The binder covered a surface of the Txe/YoeB family addiction module toxin from the Burkholderia cepacia complex that was made of two helices and the adjoining edge of a β-sheet. It was an 85-residue minibinder, with two helices and a short intervening strand laid against this face.

Target sequence: MARGVLFSPIAWDEYLEWVGDTAAFEKINRMLSECRRDPMKGTGSPEILRHMKPYMSRRITQKHRIVYGATAENILVVRCKDHYGDK

Starting binder sequence: MSEASKILEEKLIELLRRMEKAQKAHGKGDFVRFPDEEHMEIVLQFAELFKYIEKKEKSGEPIDEKEVEEIAEKVEKKLEELYKQ

Folding the sequences together gives this model.
């Protein structure tokens, strides 16, 4: 059973900013669809954020990533424009 | 940007604004959720179609306006079903 998708207020505002960037917006929505089935499998090079366990990230562009968590029922998107430079 | 792309963008923005308004009106704070899988699929279909249109514009091929209109109609119908209360 696929999870729902829930956006924090910050993530929602960031998500809306992508609507005019067709390639990025398509990638974001494809990644969210993939996350609903398996949070760690799919495009964008999924990785676990060690300082924010159990949150994960996937790459939108060179500069930006989505940051999200997973429960049994939902994917919680906490950032949708975060340039996370771990390592 | 083509007229078809502008119409689609307007319909997508309308869907997203209605989702936000409905969630806030139900006192669930400022979080926004896709109400069900169908909403997610419609938004993904819009996103894929935007990319398709951009590809066609770059190649100079004509855009299939019936496909664009069908997706826009699905969004309108879904909005009516979910928010007519």
């Amino acid at each position: 059973m696929a999870r729902g998708v829930l956006f924090s207020p910050i993530a929602w505002d960031e998500y809306l900013e992508w609507v005019g960037d067709t390639a990025a917006f398509e990638k974001i929505n494809r990644m969210l669809s993939e996350c609903r089935r398996d949070p760690m499998k799919g495009t964008g090079s999924p990785e676990i954020l060690r300082h924010m366990k159990p949150y994960m990230s996937r790459r939108i562009t060179q500069k930006h990533r989505i940051v999200y968590g997973a429960t049994a029922e939902n994917i919680l998107v906490v950032r949708c424009k975060d340039h996370y430079g771990d390592k | 940007m083509s007229e078809a792309s502008k119409i689609l963008e307007e319909k997508l923005i309308e869907l997203l604004r209605r989702m936000e308004k409905a969630q806030k009106a139900h006192g669930k704070g400022d979080f926004v959720r896709f109400p069900d899988e169908e909403h997610m699929e419609i938004v993904l279909q819009f996103a894929e179609l935007f990319k398709y249109i951009e590809k066609k514009e770059k190649s100079g091929e004509p855009i299939d306006e019936k496909e664009v209109e069908e997706i826009a109609e699905k969004v309108e119908k879904k909005l009516e079903e979910l928010y007519k209360q």

All structures and outcomes here were computed, with predicted complexes judged at their interfaces, and none was measured. Every mutation was made in the binder, and each variant was built on and compared with the incumbent, the best design up to that point.

## Variant 1: Leu16Gly

The predicted interface for Leu16Gly was far worse than that of the incumbent, the starting design. From the binder's first helix, the leucine had rested against target Trp12, Tyr15 and Leu16. With glycine, no reliable docking emerged. Removing the side chain presumably emptied a hydrophobic site, and glycine may also have loosened the helix.

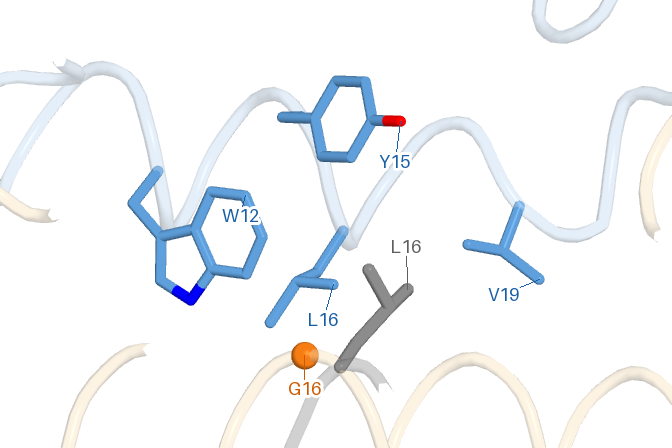
Leu16Gly beside target Trp12, Tyr15, Leu16 and Val19, with the old side chain gray, the new residue orange and target residues blue. Throughout, dashed lines are the polar contacts of just the one model drawn; only those that persist from model to model count as bonds in the text.

## Variant 2: Glu20Tyr/Met40Tyr

Glu20Tyr/Met40Tyr appeared to have far lower computed affinity than the incumbent. Glu20, in the first helix, had lain against target Trp12 and hydrogen-bonded to it, while Met40, in the second, had covered target Val5, Leu32 and Arg36. The variant could not be placed with confidence. Either rigid ring might have crowded the interface, but their effects could not be separated.

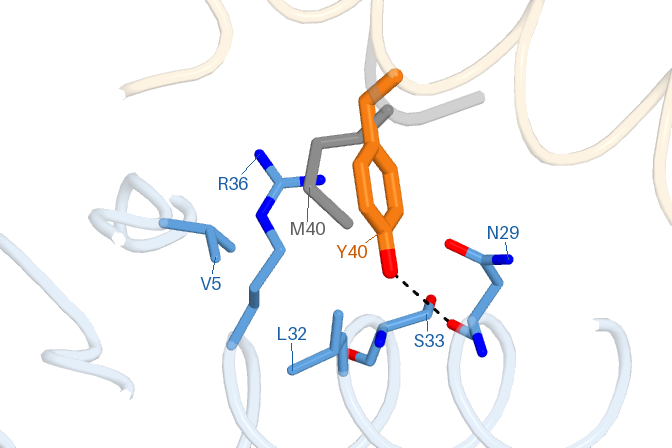
Met40Tyr with target Val5, Asn29, Leu32, Ser33 and Arg36.

## Variant 3: Glu54Tyr

Glu54Tyr left predicted affinity severely compromised. The glutamate, far along the second helix, had touched target Thr22 and formed a hydrogen bond with it. Tyrosine gave no dependable binding geometry, perhaps because a hydroxyl at the end of a bulky ring was a poor substitute for the carboxylate.

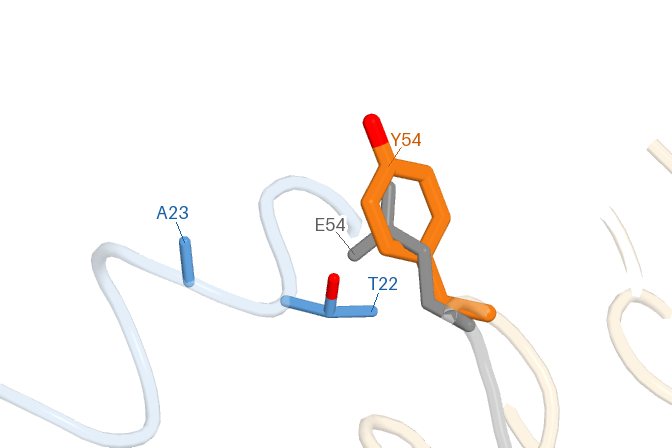
Glu54Tyr near target Thr22 and Ala23.

## Variant 4: Met40Ala/Val43Ser

For Met40Ala/Val43Ser, the modelled interface fell far below the incumbent's. Met40 had reached target Val5, Leu32 and Arg36, and Val43, a turn later, had met target Phe25. No convincing complex formed. Shrinking both probably stripped too much nonpolar surface from the second helix, although neither mutation was tested alone.

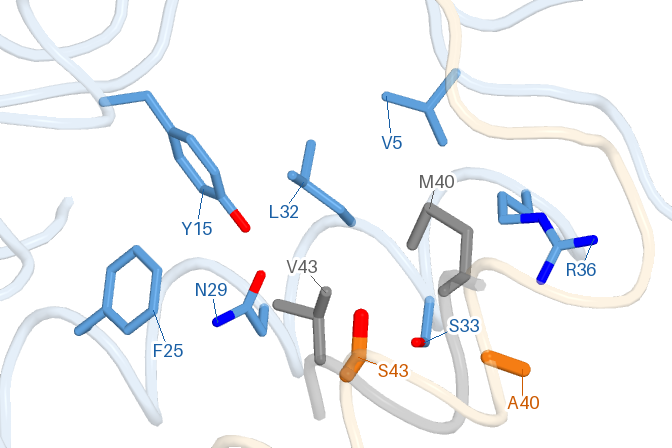
Met40Ala/Val43Ser with target residues including Val5, Phe25, Leu32 and Arg36.

## Variant 5: Arg33Ile/Ala47Thr

Arg33Ile/Ala47Thr seemed to have about the same predicted affinity as the incumbent, which stayed. On the binder's strand, isoleucine leaned on target Leu6 as arginine had, suggesting that this contact needed no charge. In the second helix, threonine kept alanine's contact with target Glu26 but lost target Phe25. Small gains and losses elsewhere may have cancelled.

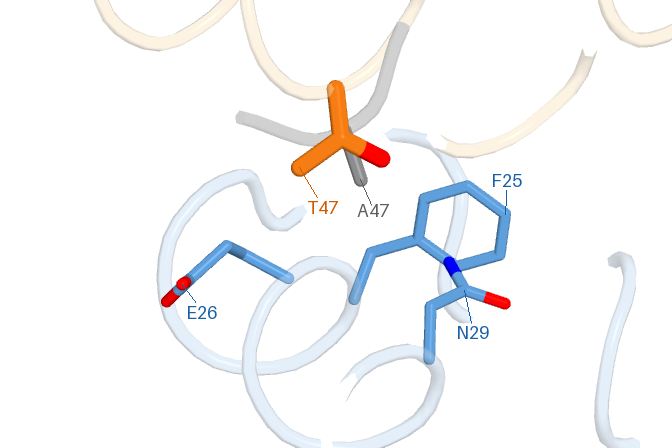
Ala47Thr beside target Phe25, Glu26 and Asn29.

## Variant 6: Leu16Tyr/Glu54Ser

With Leu16Tyr/Glu54Ser, expected affinity was badly weakened. Tyrosine still met target Trp12, Tyr15 and Leu16, but serine lost the hydrogen bond to target Thr22 and found no lasting partner. Binder Phe31 also let go of target Pro9 and Leu76. Serine may have been too short, tyrosine too large, or both.

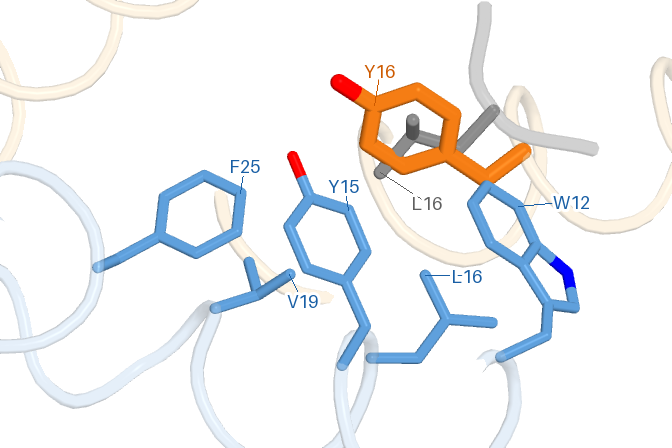
Leu16Tyr among target Trp12, Tyr15, Leu16, Val19 and Phe25.

## Variant 7: Leu44Thr

The computed interface for Leu44Thr was likely worse than the incumbent's. From the second helix, leucine had spanned target Asn29 and Arg30, whereas threonine reached only Asn29. Binder Met19 also lost target Trp12. Polar residues offer packing surface along their stems, and the shorter threonine apparently covered less of it.

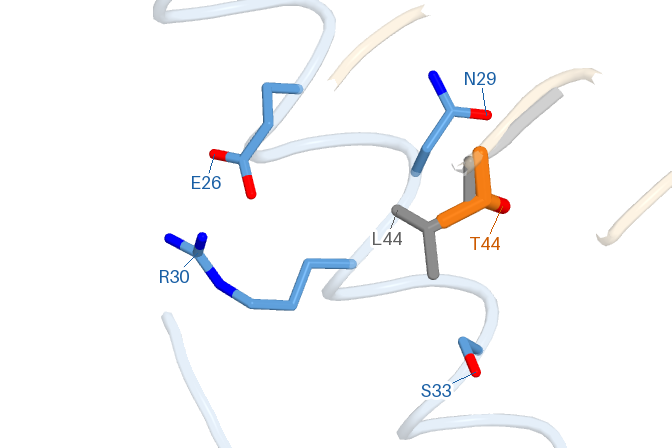
Leu44Thr facing target Glu26, Asn29, Arg30 and Ser33.

## Variant 8: Phe31Pro/Val32Gly

Predicted affinity looked far lower for Phe31Pro/Val32Gly than for the incumbent. Phe31, in the loop before the binder's strand, had covered target Leu6, Phe7, Ser8, Pro9 and Leu76. Val32 had touched target Trp12 and paired its backbone with target Phe7. The variant's position was left unresolved. Proline and glycine both suit β-structure poorly, so together they plausibly undid the pairing.

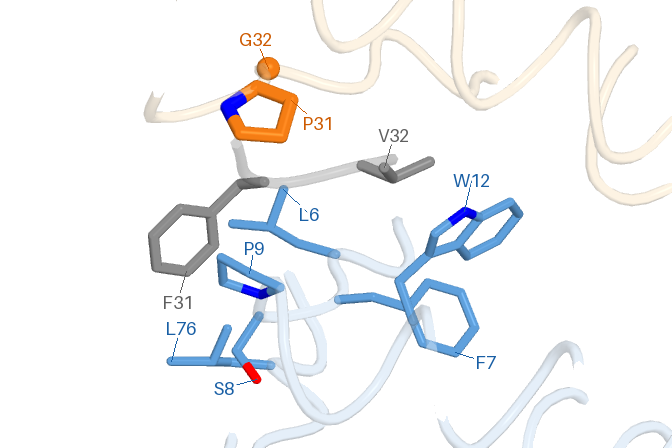
Phe31Pro/Val32Gly, laid onto the earlier design's pose, with target Leu6, Phe7, Ser8, Pro9, Trp12 and Leu76.

## Variant 9: Phe31Leu

Phe31Leu left modelled affinity essentially unaltered and was not adopted. Leucine only grazed target Phe7, Ser8 and Pro9, giving up the ring's broad coverage. The contacts did not explain this tolerance, but the aromatic ring was apparently dispensable.

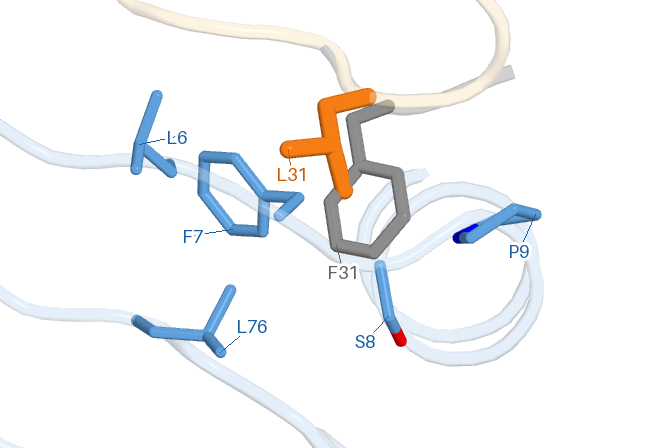
Phe31Leu over target Leu6, Phe7, Ser8, Pro9 and Leu76.

## Variant 10: Glu37Asp

The predicted interface for Glu37Asp was about level with the incumbent's, so glutamate stayed. Near the start of the second helix, aspartate preserved the salt bridge to target Arg36 while losing glutamate's packing against it. Side-chain length seemed to matter little as long as the charges met.

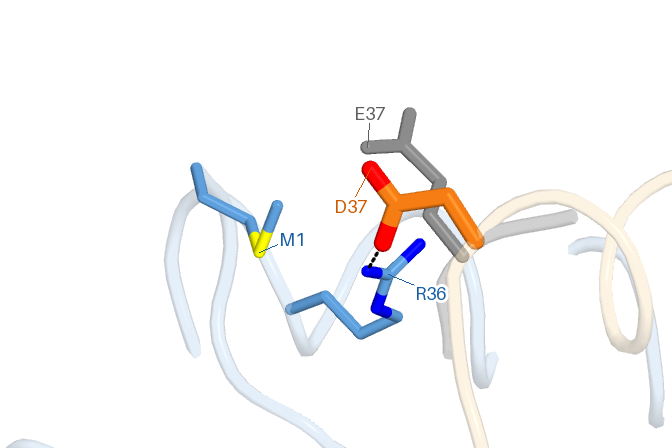
Glu37Asp with target Arg36 and Met1.

## Variant 11: Glu9Lys

Glu9Lys appeared to have higher computed affinity, and it became the incumbent. In the first helix, glutamate had merely brushed target Val19. Lysine lay against that valine and hydrogen-bonded to target Thr22, its long aliphatic stem and terminal amine probably suiting this mixed patch. Binder Phe34 and Phe50 gained target Trp12 and Phe25, respectively, while the contacts of binder Asp30 and Met40 thinned.

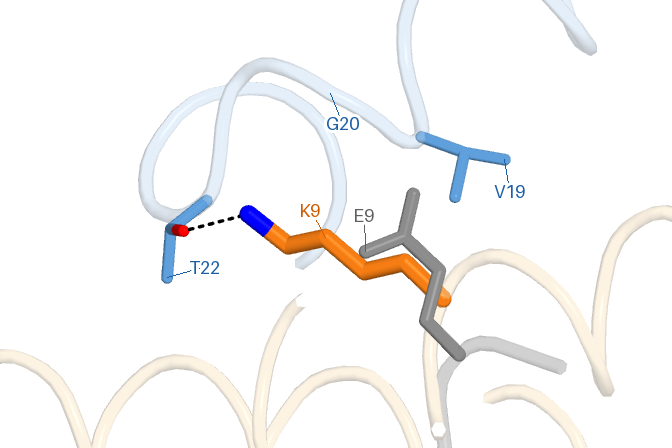
Glu9Lys beside target Val19, Gly20 and Thr22.

## Variant 12: Arg33Leu/Met40Ile

Arg33Leu/Met40Ile improved predicted affinity, and both mutations were carried forward. Leucine kept the strand's contact with target Leu6. Met40 had only skimmed the target in the Lys9 design, whereas isoleucine settled against target Asn29, Leu32, Ser33 and Arg36. Binder Glu37 also gained a hydrogen bond to target Ser33. A snugger fit at position 40 was plausible, but the gain belonged to the pair.

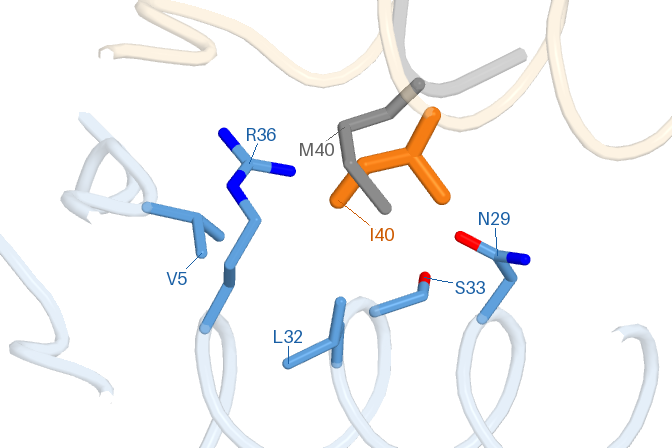
Met40Ile against target Val5, Asn29, Leu32, Ser33 and Arg36.

## Variant 13: Glu54Asp

The modelled interface for Glu54Asp roughly matched the incumbent's, and the mutation was not kept. Aspartate lost the packing against target Thr22 but retained the hydrogen bond. Set beside the tyrosine and serine variants, this suggested that a carboxylate within reach of the threonine was the useful feature.

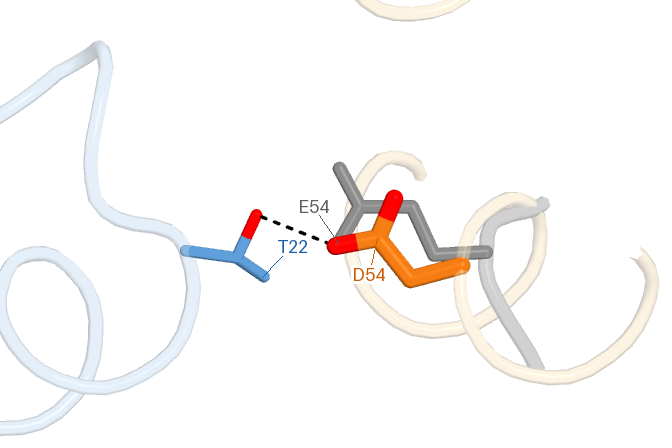
Glu54Asp next to target Thr22.

## Variant 14: Leu16Val/Asp30Ser

Leu16Val/Asp30Ser seemed to have far lower predicted affinity than the incumbent. Valine still touched target Trp12 and Leu16, and serine, in the loop, sat closer against target Pro9 than aspartate had. However, binder Lys9 lost target Val19 and Thr22, and binder Arg17 lost its salt bridge to target Asp13. The shorter, β-branched valine may have reseated the first helix, though serine's part remained unknown.

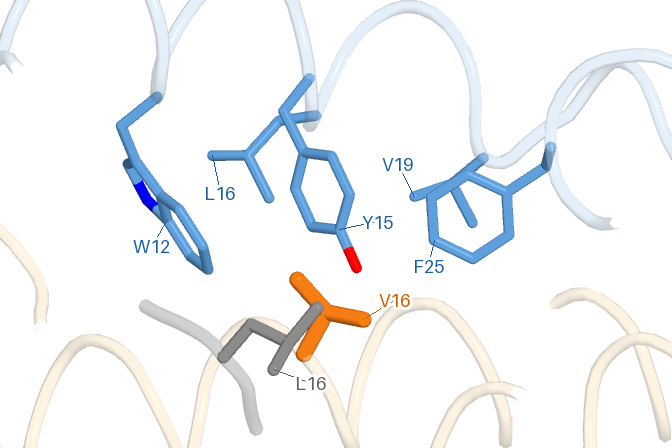
Leu16Val among target Trp12, Tyr15, Leu16, Val19 and Phe25.

## Variant 15: Ile13Phe

Ile13Phe severely impaired computed affinity. Phenylalanine met target Val19 as isoleucine had, but binder Lys9, one turn away, lost its packing on target Val19 and Gly20 and its hydrogen bond to the Gly20 backbone. The ring probably displaced this neighbour, and new contacts along the second helix did not compensate.

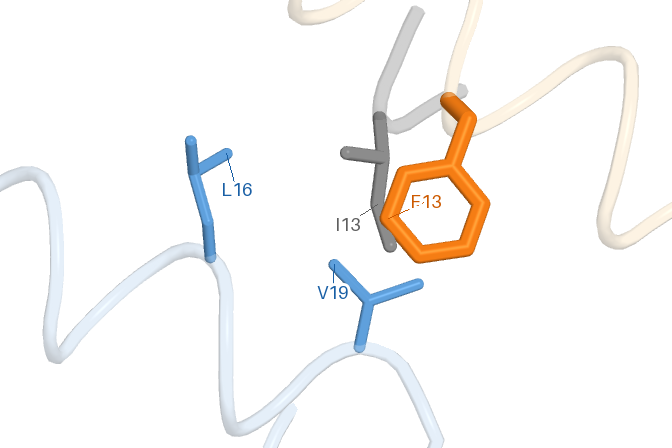
Ile13Phe beside target Leu16 and Val19.

## Variant 16: Val32Trp

For Val32Trp, the predicted interface was far poorer than the incumbent's. Tryptophan gave up valine's backbone hydrogen bond to target Phe7 and its contact with target Trp12, lying on target Leu6 instead. Binder Leu33 moved the opposite way, from Leu6 to Phe7 and Trp12. The strand appeared to have slipped out of register, presumably because the indole could not fit valine's site.

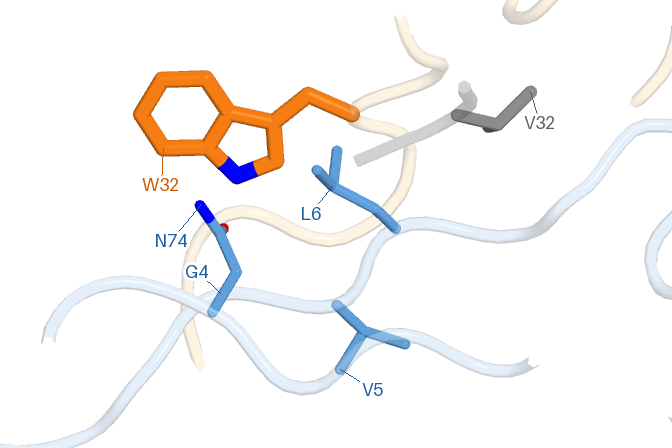
Val32Trp, with the old binder laid onto the new pose, near target Gly4, Val5, Leu6 and Asn74.

## Variant 17: Asp36Gln

Expected affinity appeared lower for Asp36Gln than for the incumbent. In the loop after the strand, aspartate had hardly reached target Arg36. Glutamine touched target Arg3 and Gly4 and made a backbone hydrogen bond to Arg36. Yet binder Glu37 lost both its salt bridge to that arginine and its hydrogen bond to target Ser33, which probably outweighed the additions.

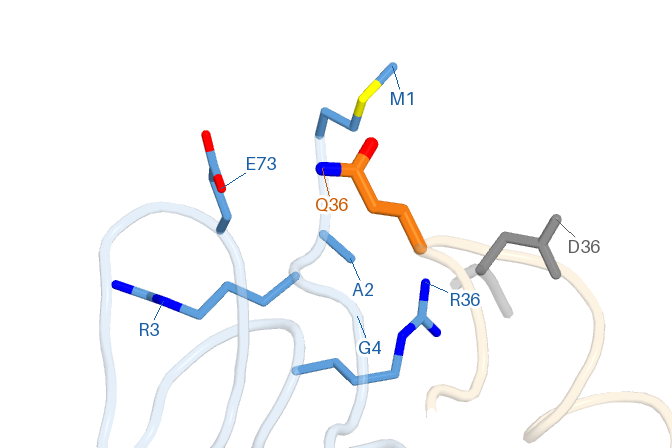
Asp36Gln near target residues including Arg3, Gly4 and Arg36.

## Variant 18: Ala47Val

Ala47Val enhanced predicted affinity and became the incumbent. Alanine had by then been touching only target Glu26. Valine added target Phe25, and binder Phe50 gained target Val19. The similarly sized threonine had missed Phe25 in an earlier double mutant, so a wholly nonpolar branch may have been what suited the ring.

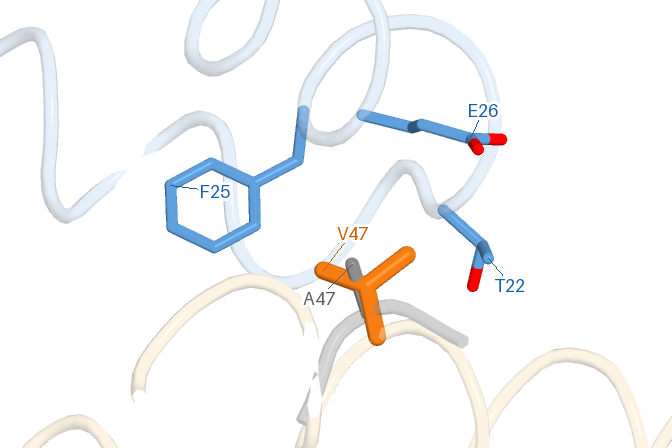
Ala47Val against target Thr22, Phe25 and Glu26.

## Variant 19: Val32Met/Leu33Gln

The computed interface for Val32Met/Leu33Gln was likely worse than the incumbent's. Methionine preserved the backbone pairing with target Phe7 and the contact with target Trp12, and glutamine still lay on target Leu6. Elsewhere, binder Met19 lost target Trp12 and binder Phe50 lost target Val19. The strand's own contacts did not explain the decline, and neither mutation could be singled out.

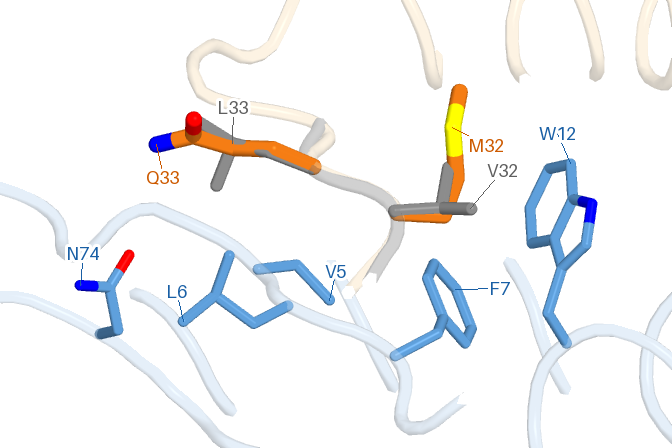
Val32Met/Leu33Gln with target Val5, Leu6, Phe7, Trp12 and Asn74.

## The resulting design

The best design carried Glu9Lys/Arg33Leu/Met40Ile/Ala47Val. Its interface was confidently modelled and was predicted to be far better than that of the start.

Final binder sequence: MSEASKILKEKLIELLRRMEKAQKAHGKGDFVLFPDEEHIEIVLQFVELFKYIEKKEKSGEPIDEKEVEEIAEKVEKKLEELYKQ

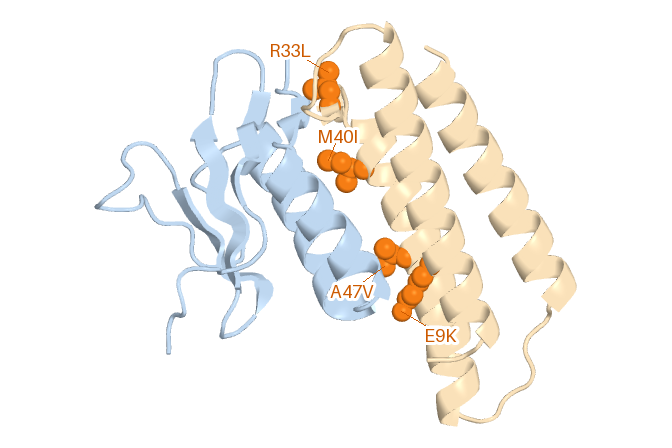
The whole final complex, with the target pale blue, the binder pale orange and the side chains that differ from the start as orange spheres.

## What the target wanted

The predictions favored a binder that paired with the target's sheet edge and laid moderately sized hydrophobic side chains against its helices. Binder Val32 and Phe34 made backbone hydrogen bonds to target Phe7 and Val5, with compact valine the preferred choice at position 32. In the first helix, Leu16 against target Trp12 and Leu16, and Ile13 against target Val19, outperformed every variant that replaced them. In the second, the favored set was Ile40 by target Leu32, Val43 and Val47 on target Phe25, and Leu44 across target Asn29 and Arg30, although positions 40 and 43 were never changed alone.

Around this core, the models favored lysine at binder position 9 reaching target Val19, Gly20 and Thr22, a carboxylate at 54 for target Thr22, and another at 37 for target Arg36. Either aspartate or glutamate served at those acidic positions. Position 31 accepted leucine, and the best design had leucine at 33.

The predictions argued against large aromatics at binder positions 13, 32 and 54, against shrinking Leu16 or Leu44, and against proline with glycine at the entrance to the strand. They also disfavored new contacts that came at the expense of those made by binder Lys9 or Glu37.